# Substitutions in an antibody Fv designed against a PadR family regulator

Target, a PadR family transcriptional regulator from a Gemmatimonadota bacterium: MPGITPLTYQILLALADGDGHGYGIIKEIEQRSGSTSAPSTGALYLALQRMEGEGLIQEAPARPGDDARRRYYRLSAKGRRRAEQESIHLAVLVAAARDKKLIVGGAS

Starting Fv: VH: QVQLVQSGAEVKKPGSSVKVSCKASGGTFTDYDIIWVRQAPGQGLEWMGRINPSTGFTNYAQKFQGRVTITADKSTTTAYMELSSLRSEDTAVYYCARLNLDVDFPYITDWGQGTLVTVSS VL: DIQMTQSPSTLSASVGDRVTITCRASQSILKFLAWYQQKPGKAPKLLIYKASSLESGVPSRFSGSGSGTEFTLTISSLQPDDFATYYCQQLFNDPGTFGQGTKLEIK

This is the structural model for those sequences.
Amino acid sequence: MPGITPLTYQILLALADGDGHGYGIIKEIEQRSGSTSAPSTGALYLALQRMEGEGLIQEAPARPGDDARRRYYRLSAKGRRRAEQESIHLAVLVAAARDKKLIVGGAS
Amino acid sequence: QVQLVQSGAEVKKPGSSVKVSCKASGGTFTDYDIIWVRQAPGQGLEWMGRINPSTGFTNYAQKFQGRVTITADKSTTTAYMELSSLRSEDTAVYYCARLNLDVDFPYITDWGQGTLVTVSS
Amino acid sequence: DIQMTQSPSTLSASVGDRVTITCRASQSILKFLAWYQQKPGKAPKLLIYKASSLESGVPSRFSGSGSGTEFTLTISSLQPDDFATYYCQQLFNDPGTFGQGTKLEIK
């Protein structure tokens, strides 16, 4: 199965615990990766469009009291399976990197 | 409804620094980014940078990189913009504004009243 | 940075006229474009977001169109309150650059 982009995987992670919207996804990526890794607004939009077209995510109901212009997403069953598969793949690679002593200091 | 209230006008000498405050009320301070935009007399609008108050993440326009520092204090719901090494070309009205990010489109609806910073000898 | 070019820089018109202001982006920004109205001594006011969506409280004589690199703001029947400076802005990526502005003056 072809690998997914880092941004795609980050979006899947951001939606793993529940429905999310663009600002929430960006905020989680910023928190996880520090100050240098946030996608541009355009990059996020294109990734979300592509992921919706591939059936990895789907639209979710708006939350009461939120800005009516906010669009929410959730993982599809396909999206969740793909996130799980990629997580296993990355865990294998991290184990290999650790064995080769490429991981210095603490894990995050 | 979000309201943004900025600190008062300042007169500065070349080479000094200025720090403009932007106090937010209404809404949730950590649910949107704060941007800073300036406008020299008779000129257009110029984006300076933005901050996510929840994470402290900043992004600065290249023109201001190295001279601008944007910060936020969650406890006082206040954002700050500091511009150093001031020149006469930095004379402008400085605005803060609320940037709403959305998966379909970001937009800016709430602006501060503006702070005139005058740089003169 | 994405460059935004507005035309015309100044537009003279009369009450009742239909006016059109254009904005061109140096690369595709999809529909990530906003239009603002600014009157002297005031902060900008959002008119249009997502290229064509009218902000709440904005009169229906304002409309926006376009996608990609070319965008227009149209005022179908100019009113006295509409004499102001207009800016487009892209929000596709940082910095969220503005056009240079179009001053709409009474003829």

All structures and binding outcomes below were predictions from modelled interfaces, and none was measured.

## The heavy chain at target Tyr23 and the Asp67–Arg71 loop

The first variant carried tryptophan in place of H:Leu101, a CDR-H3 residue that lay against target Tyr23 (H: and L: mark the sequentially numbered heavy and light chains; target residues have no prefix). Predicted binding held steady versus the starting design, which remained the reference, meaning the best design so far. The larger ring also reached Ile26 and Thr41, without evident benefit.

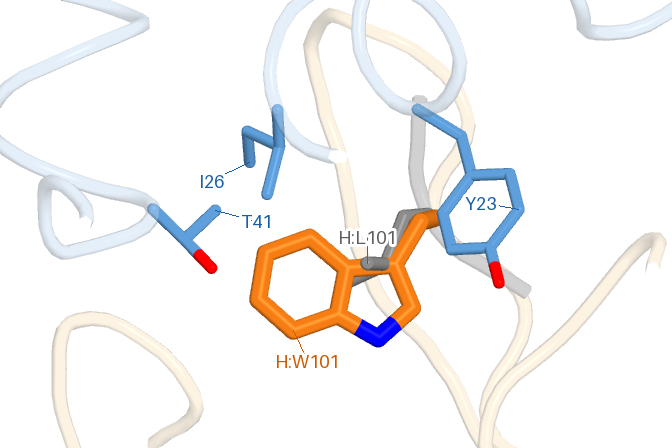
Tryptophan (orange) in place of H:Leu101 (gray), with target Tyr23, Ile26 and Thr41 (blue). Only one of the repeated predictions is pictured each time, with dashes for its possible hydrogen bonds; the description keeps to bonds found in a majority of the models.

The next variant combined threonine in place of H:Leu101 with lysines in place of H:Pro106, which touched Thr41, and H:Tyr107, which hydrogen-bonded to Asp67 and Arg69. In comparison to the reference, it showed a loss of predicted affinity. H:Thr101 still met Tyr23 and H:Lys106 hydrogen-bonded to Thr41, but H:Lys107 found no stable partner. Added positive charge may have suited the arginine-rich target loop poorly, although no substitution was isolated.

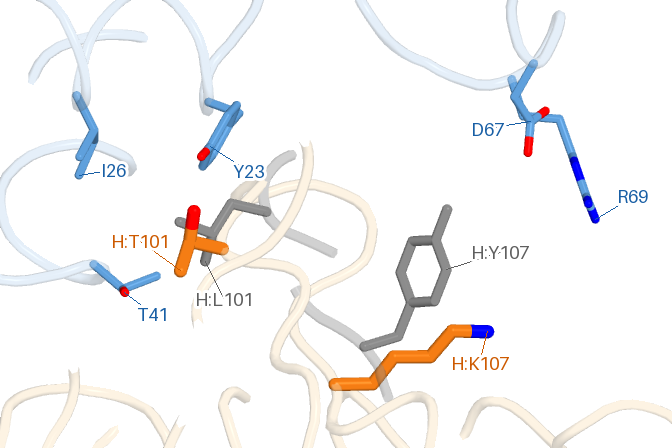
Threonine in place of H:Leu101 and lysine in place of H:Tyr107, with target Tyr23, Thr41, Asp67 and Arg69.

Histidine was tried in place of H:Asp33, a CDR-H1 residue hydrogen-bonded to Tyr23. Taken alone, this variant was expected to bind less tightly than the reference. Histidine rested against Tyr23 without that bond, suggesting that a small carboxylate was the better partner for the tyrosine.

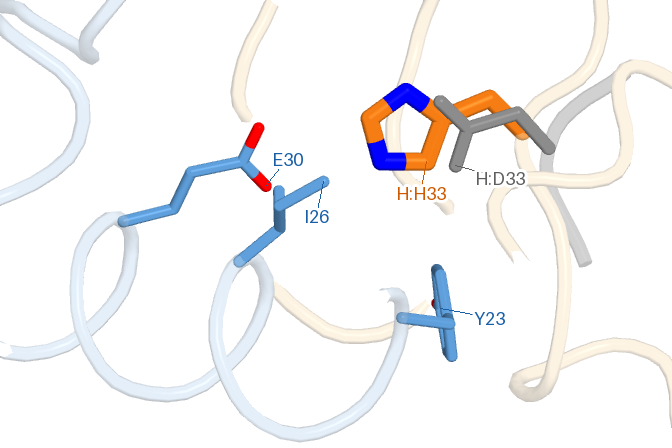
Histidine in place of H:Asp33, with target Tyr23, Ile26 and Glu30.

Phenylalanine was introduced in place of H:Asn100, which only grazed Asp67. Modelled binding stayed about level with the reference. The ring settled against Asp67 and Arg70, but H:Tyr107 lost its hydrogen bond to Asp67, and Arg69 lost its packing with L:Tyr49 and salt bridge with L:Glu55. These changes plausibly cancelled out, and the reference was kept.

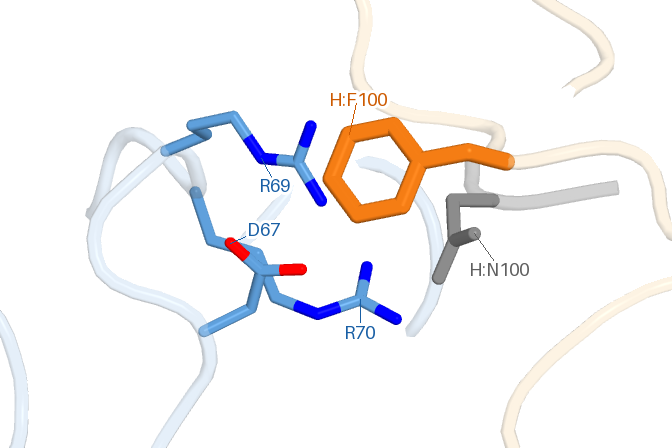
Phenylalanine in place of H:Asn100, with target Asp67, Arg69 and Arg70.

## CDR-H2, CDR-H3 and the light chain

One variant carried isoleucine in place of H:Phe57, alanine in place of L:Phe32 and glutamine in place of L:Asn93. H:Phe57 had covered Glu30, Ser35 and Ala38, L:Phe32 had covered Thr41, Gly42 and Tyr45, and L:Asn93 had brushed Ser40. Compared with the reference, the variant lost predicted affinity. Isoleucine missed Ala38, alanine made no lasting contact, and glutamine stayed marginal. The loss of aromatic packing was a likely cause, though neither ring's share could be separated.

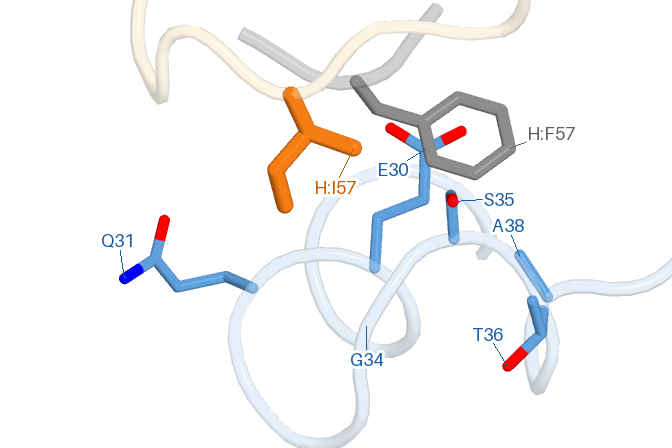
Isoleucine in place of H:Phe57, with target Glu30, Ser35 and Ala38.

Asparagine in place of H:Thr55 came with tyrosine in place of H:Asp102 and valine in place of L:Leu30. The old residues had contacted, respectively, Glu30 and Gln31, Arg70 and the Arg71 backbone, and Tyr45 and Leu46. As a whole, the variant was expected to bind about as tightly as the reference and was not retained. Asparagine kept a hydrogen bond to Glu30 but lost the packing there, and valine reached only Tyr45. Tyrosine lay along Asp67, Arg69 and Arg70 and hydrogen-bonded to Asp67, perhaps compensating.

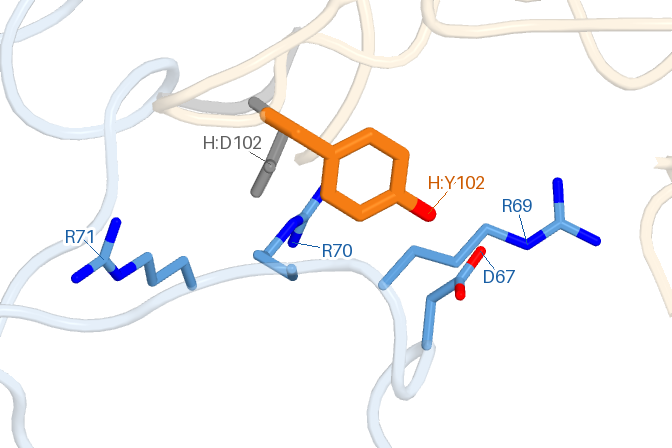
Tyrosine in place of H:Asp102, with target Asp67, Arg69, Arg70 and Arg71.

CDR-H3 then received glutamate in place of H:Asn100, tryptophan in place of H:Leu101 and glycine in place of H:Val103. The asparagine had skimmed Asp67, the leucine had met Tyr23, and the valine had sat against Gly22, Leu48 and Tyr73. Predicted binding improved, and this variant became the reference.

H:Glu100 formed a salt bridge with Arg69, H:Trp101 touched Tyr23 and Thr41, and H:Gly103 made a backbone-to-backbone hydrogen bond with Arg69. Nearby, H:Asp104 gained contacts with Tyr45 and Tyr73, while H:Tyr107 lost some of its own. Since tryptophan alone had been neutral, the gain probably required the complementary charge, the backbone freedom of glycine, or both.

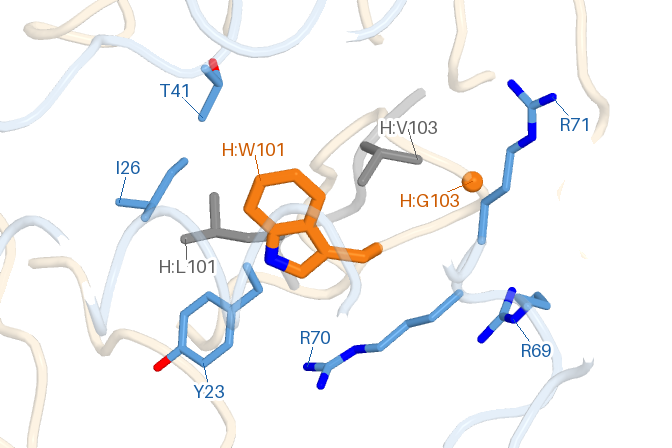
Tryptophan in place of H:Leu101 and glycine in place of H:Val103, with the old binder overlaid on the new pose beside target Tyr23, Thr41 and Arg69.

The following variant had phenylalanine in place of H:Tyr107, asparagine in place of L:Leu30 and tyrosine in place of L:Gly96. H:Tyr107 had hydrogen-bonded to Arg69, L:Leu30 had leaned on Tyr45 and Leu46, and L:Gly96 had no regular contact. In comparison to the reference, the variant gained predicted affinity, and all three substitutions were carried forward.

H:Phe107 lay against Arg69, while L:Asn30 and L:Tyr96 scarcely reached the target. In CDR-H2, H:Asn52 gained a hydrogen bond to Tyr23 and H:Thr55 one to Glu30. The interface may have settled better overall, but no single substitution could be credited.

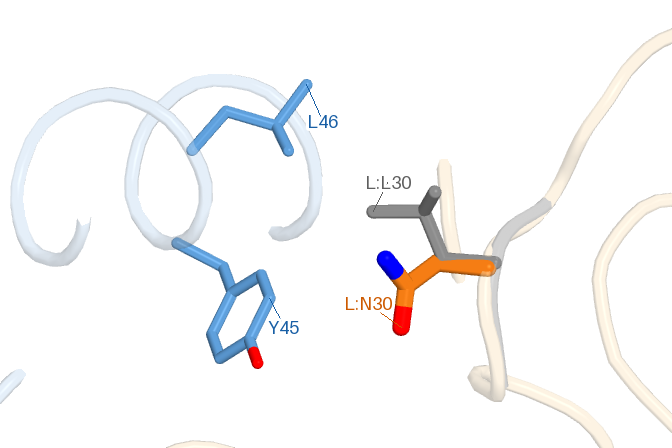
Asparagine in place of L:Leu30, with target Tyr45 and Leu46.

## Across the heavy-chain loops

Histidine in place of H:Tyr32 was combined with tyrosine in place of H:Phe57 and leucine in place of H:Asp104. H:Tyr32 had grazed Tyr23 and Arg70, and H:Phe57 had covered Glu30, Ser35, Ser37 and Ala38. H:Asp104 had touched Tyr45, hydrogen-bonded to Gln49 and Tyr73, and formed a salt bridge with Arg71. Predicted binding deteriorated sharply versus the reference.

The first two positions kept their contacts, whereas H:Leu104 exchanged the polar bonds for packing against Leu44, Tyr45 and Leu48. That exchange was the likeliest cause, although this variant did not isolate it.

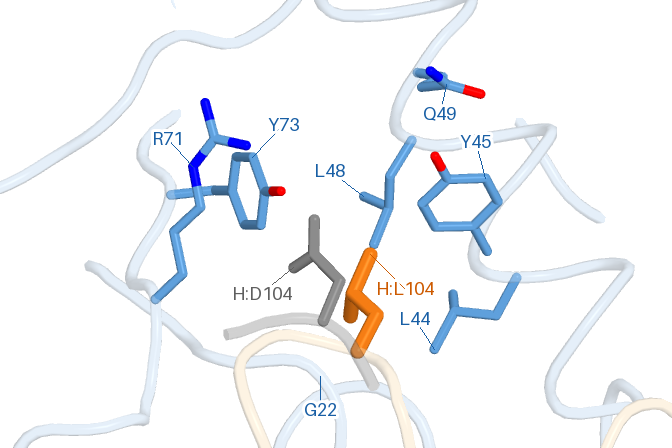
Leucine in place of H:Asp104, with target Leu44, Tyr45, Leu48, Gln49, Arg71 and Tyr73.

Another variant carried threonine in place of H:Gly27, phenylalanine in place of H:Tyr32 and alanine in place of H:Pro53. The glycine had no stable contact, and the other two had only brushed the target around Tyr23. Relative to the reference, computed affinity fell. H:Phe32 made a backbone hydrogen bond to Tyr23, but H:Trp101 lost its packing with Gly22 and Arg70, and H:Gly103 its backbone bond to Arg71. Replacing a glycine and a proline may have altered loop shape and disturbed CDR-H3 indirectly.

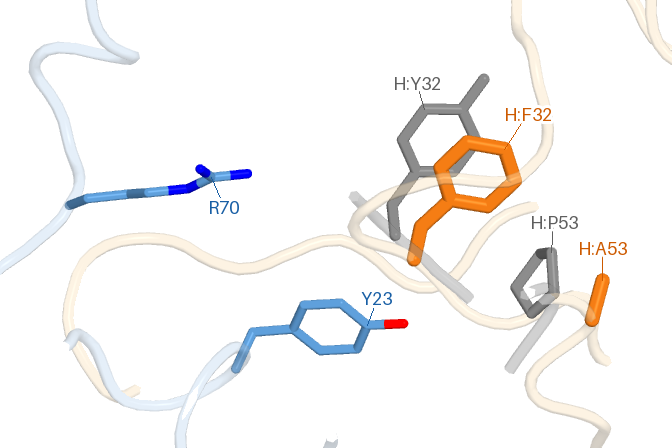
Phenylalanine in place of H:Tyr32 and alanine in place of H:Pro53, with target Tyr23 and Arg70.

## CDR-H3 and its neighbours

Threonine was tried in place of H:Leu99, which sat at the base of CDR-H3 without a persistent target contact. Taken alone, this variant was expected to bind more tightly than the reference, and it became the new reference. Threonine did not engage the target either, so its own contacts did not explain the result. Elsewhere, H:Arg50 gained a salt bridge with Glu30, the H:Tyr32 backbone a hydrogen bond to Tyr23, and L:Tyr49 one to Arg69, suggesting an indirect effect.

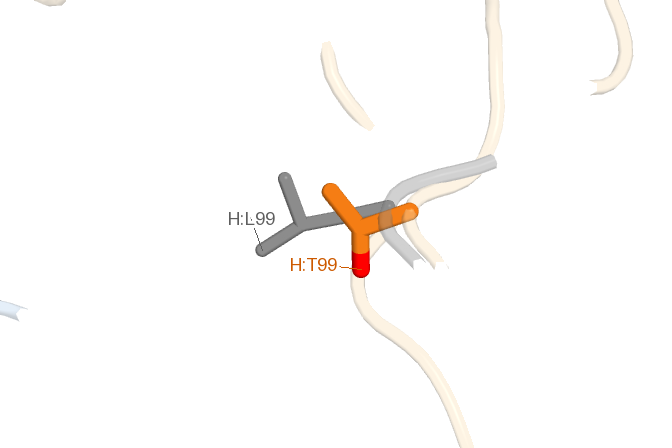
Threonine in place of H:Leu99, with no target residue near enough to be drawn.

Next came tyrosine in place of H:Asp102, isoleucine in place of H:Phe105 and leucine in place of L:Phe92. The aspartate had formed a salt bridge with Arg69, H:Phe105 had met Tyr45, and L:Phe92 had contacted Thr41, Gly42 and Leu46. Modelled binding deteriorated greatly versus the reference.

Tyrosine replaced the salt bridge with a hydrogen bond, isoleucine still met Tyr45, and leucine retained only Gly42. Lost charge pairing and reduced light-chain contact may both have contributed. H:Tyr102 had been tolerated in an earlier combination, when there was no such salt bridge to lose.

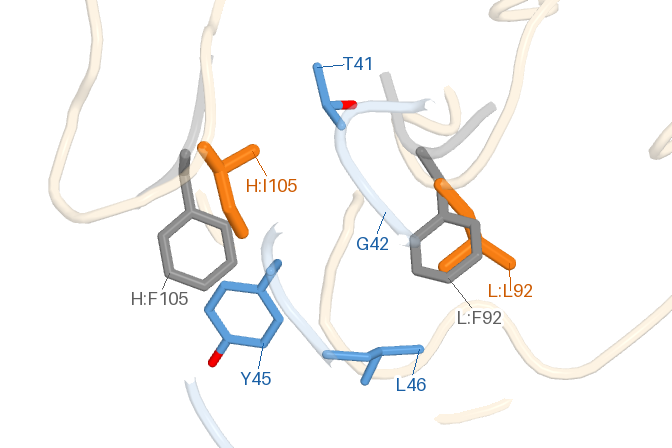
Leucine in place of L:Phe92 and isoleucine in place of H:Phe105, with target Thr41, Gly42, Tyr45 and Leu46.

Methionine in place of H:Asp31 was tested with tyrosines in place of H:Gly103 and H:Phe105. The aspartate's backbone had bonded to Arg70, the glycine had paired with the backbone of Arg69 and Arg71, and the phenylalanine had rested on Tyr45. In comparison to the reference, the variant showed a large loss of predicted affinity. H:Met31 and H:Tyr105 made only glancing contacts, and H:Tyr103 pressed against Arg71 while keeping only the Arg69 bond. Bulk at position 103 may have hindered backbone pairing, though the other substitutions could have shared the cost.

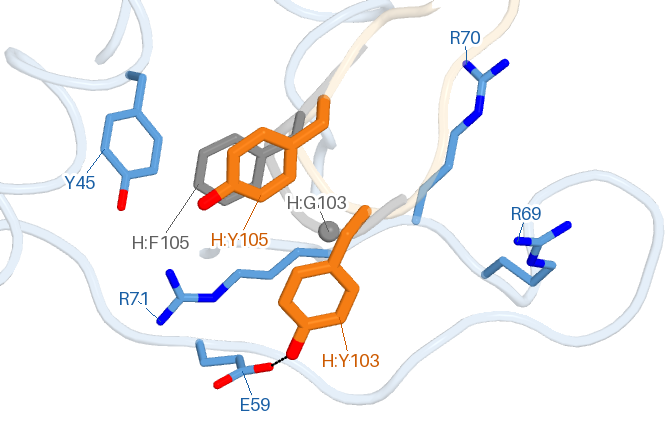
Tyrosines in place of H:Gly103 and H:Phe105, with target Tyr45, Arg69, Arg70 and Arg71.

Glycine was introduced in place of H:Trp101, which by then contacted Gly22, Tyr23, Ile26, Thr41 and Arg70. On its own, this variant was expected to bind far less tightly than the reference. Glycine hardly reached that surface, and CDR-H2 lost contacts with Glu30 and Ala38. Although tryptophan had offered no advantage over leucine in the starting design, a substantial hydrophobic side chain appeared necessary here.

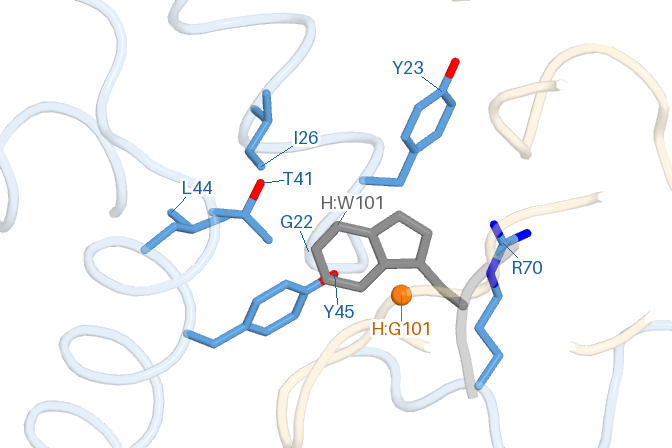
Glycine in place of H:Trp101, with target Gly22, Tyr23, Ile26, Thr41 and Arg70.

Tyrosine was tried in place of H:Asp104, which lay against Tyr45, hydrogen-bonded to Tyr73 and formed a salt bridge with Arg71. Predicted binding deteriorated steeply versus the reference. The ring contacted Tyr45, Leu48 and Tyr73 but made neither polar bond. Together with the H:Leu104 variant, this suggested that packing could not replace the carboxylate.

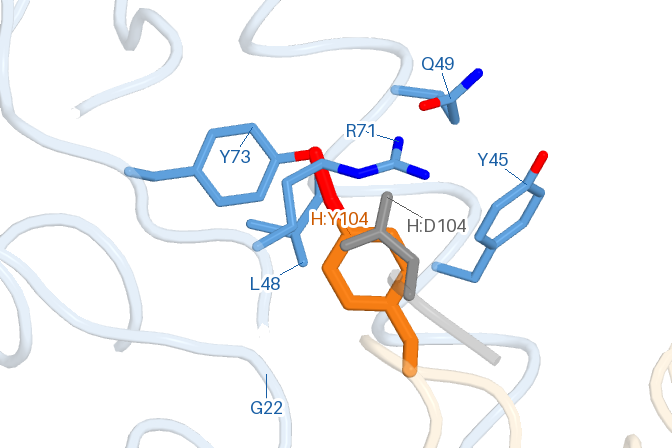
Tyrosine in place of H:Asp104, with target Tyr45, Leu48, Arg71 and Tyr73.

## The whole interface

The best design was the variant that introduced H:Thr99, which had inherited H:Glu100, H:Trp101, H:Gly103, H:Phe107, L:Asn30 and L:Tyr96. It was predicted to bind far better than the starting Fv, with a confidently modelled interface.

Final Fv: VH: QVQLVQSGAEVKKPGSSVKVSCKASGGTFTDYDIIWVRQAPGQGLEWMGRINPSTGFTNYAQKFQGRVTITADKSTTTAYMELSSLRSEDTAVYYCARTEWDGDFPFITDWGQGTLVTVSS VL: DIQMTQSPSTLSASVGDRVTITCRASQSINKFLAWYQQKPGKAPKLLIYKASSLESGVPSRFSGSGSGTEFTLTISSLQPDDFATYYCQQLFNDPYTFGQGTKLEIK

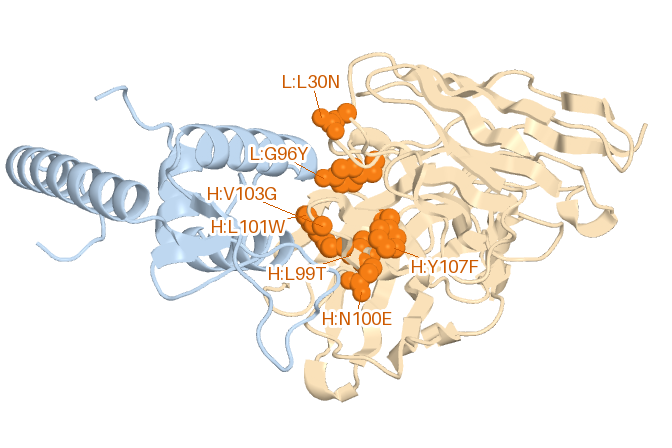
The final complex, with the target pale blue, the binder pale orange and side chains that differ from the start as orange spheres.

The predictions favored a CDR-H3 with hydrophobic bulk at H:101, against Tyr23, Ile26 and Thr41, and aspartate at H:104, facing Arg71 and Tyr73. Single substitutions supported both, as well as aspartate over histidine at H:33 and threonine over leucine at H:99.

Less directly, combined substitutions favored acidic residues at H:100 and H:102 beside Arg69 and Arg70, glycine at H:103 for backbone pairing, and aromatic rings at H:57, H:105, H:107, L:32 and L:92. The models argued against stripping the side chain from H:101 or trading the charge at H:104 for packing. With less certainty, they also disfavored lysines near the target's arginine-rich loop, a bulky ring at H:103 and smaller residues in place of the flanking phenylalanines.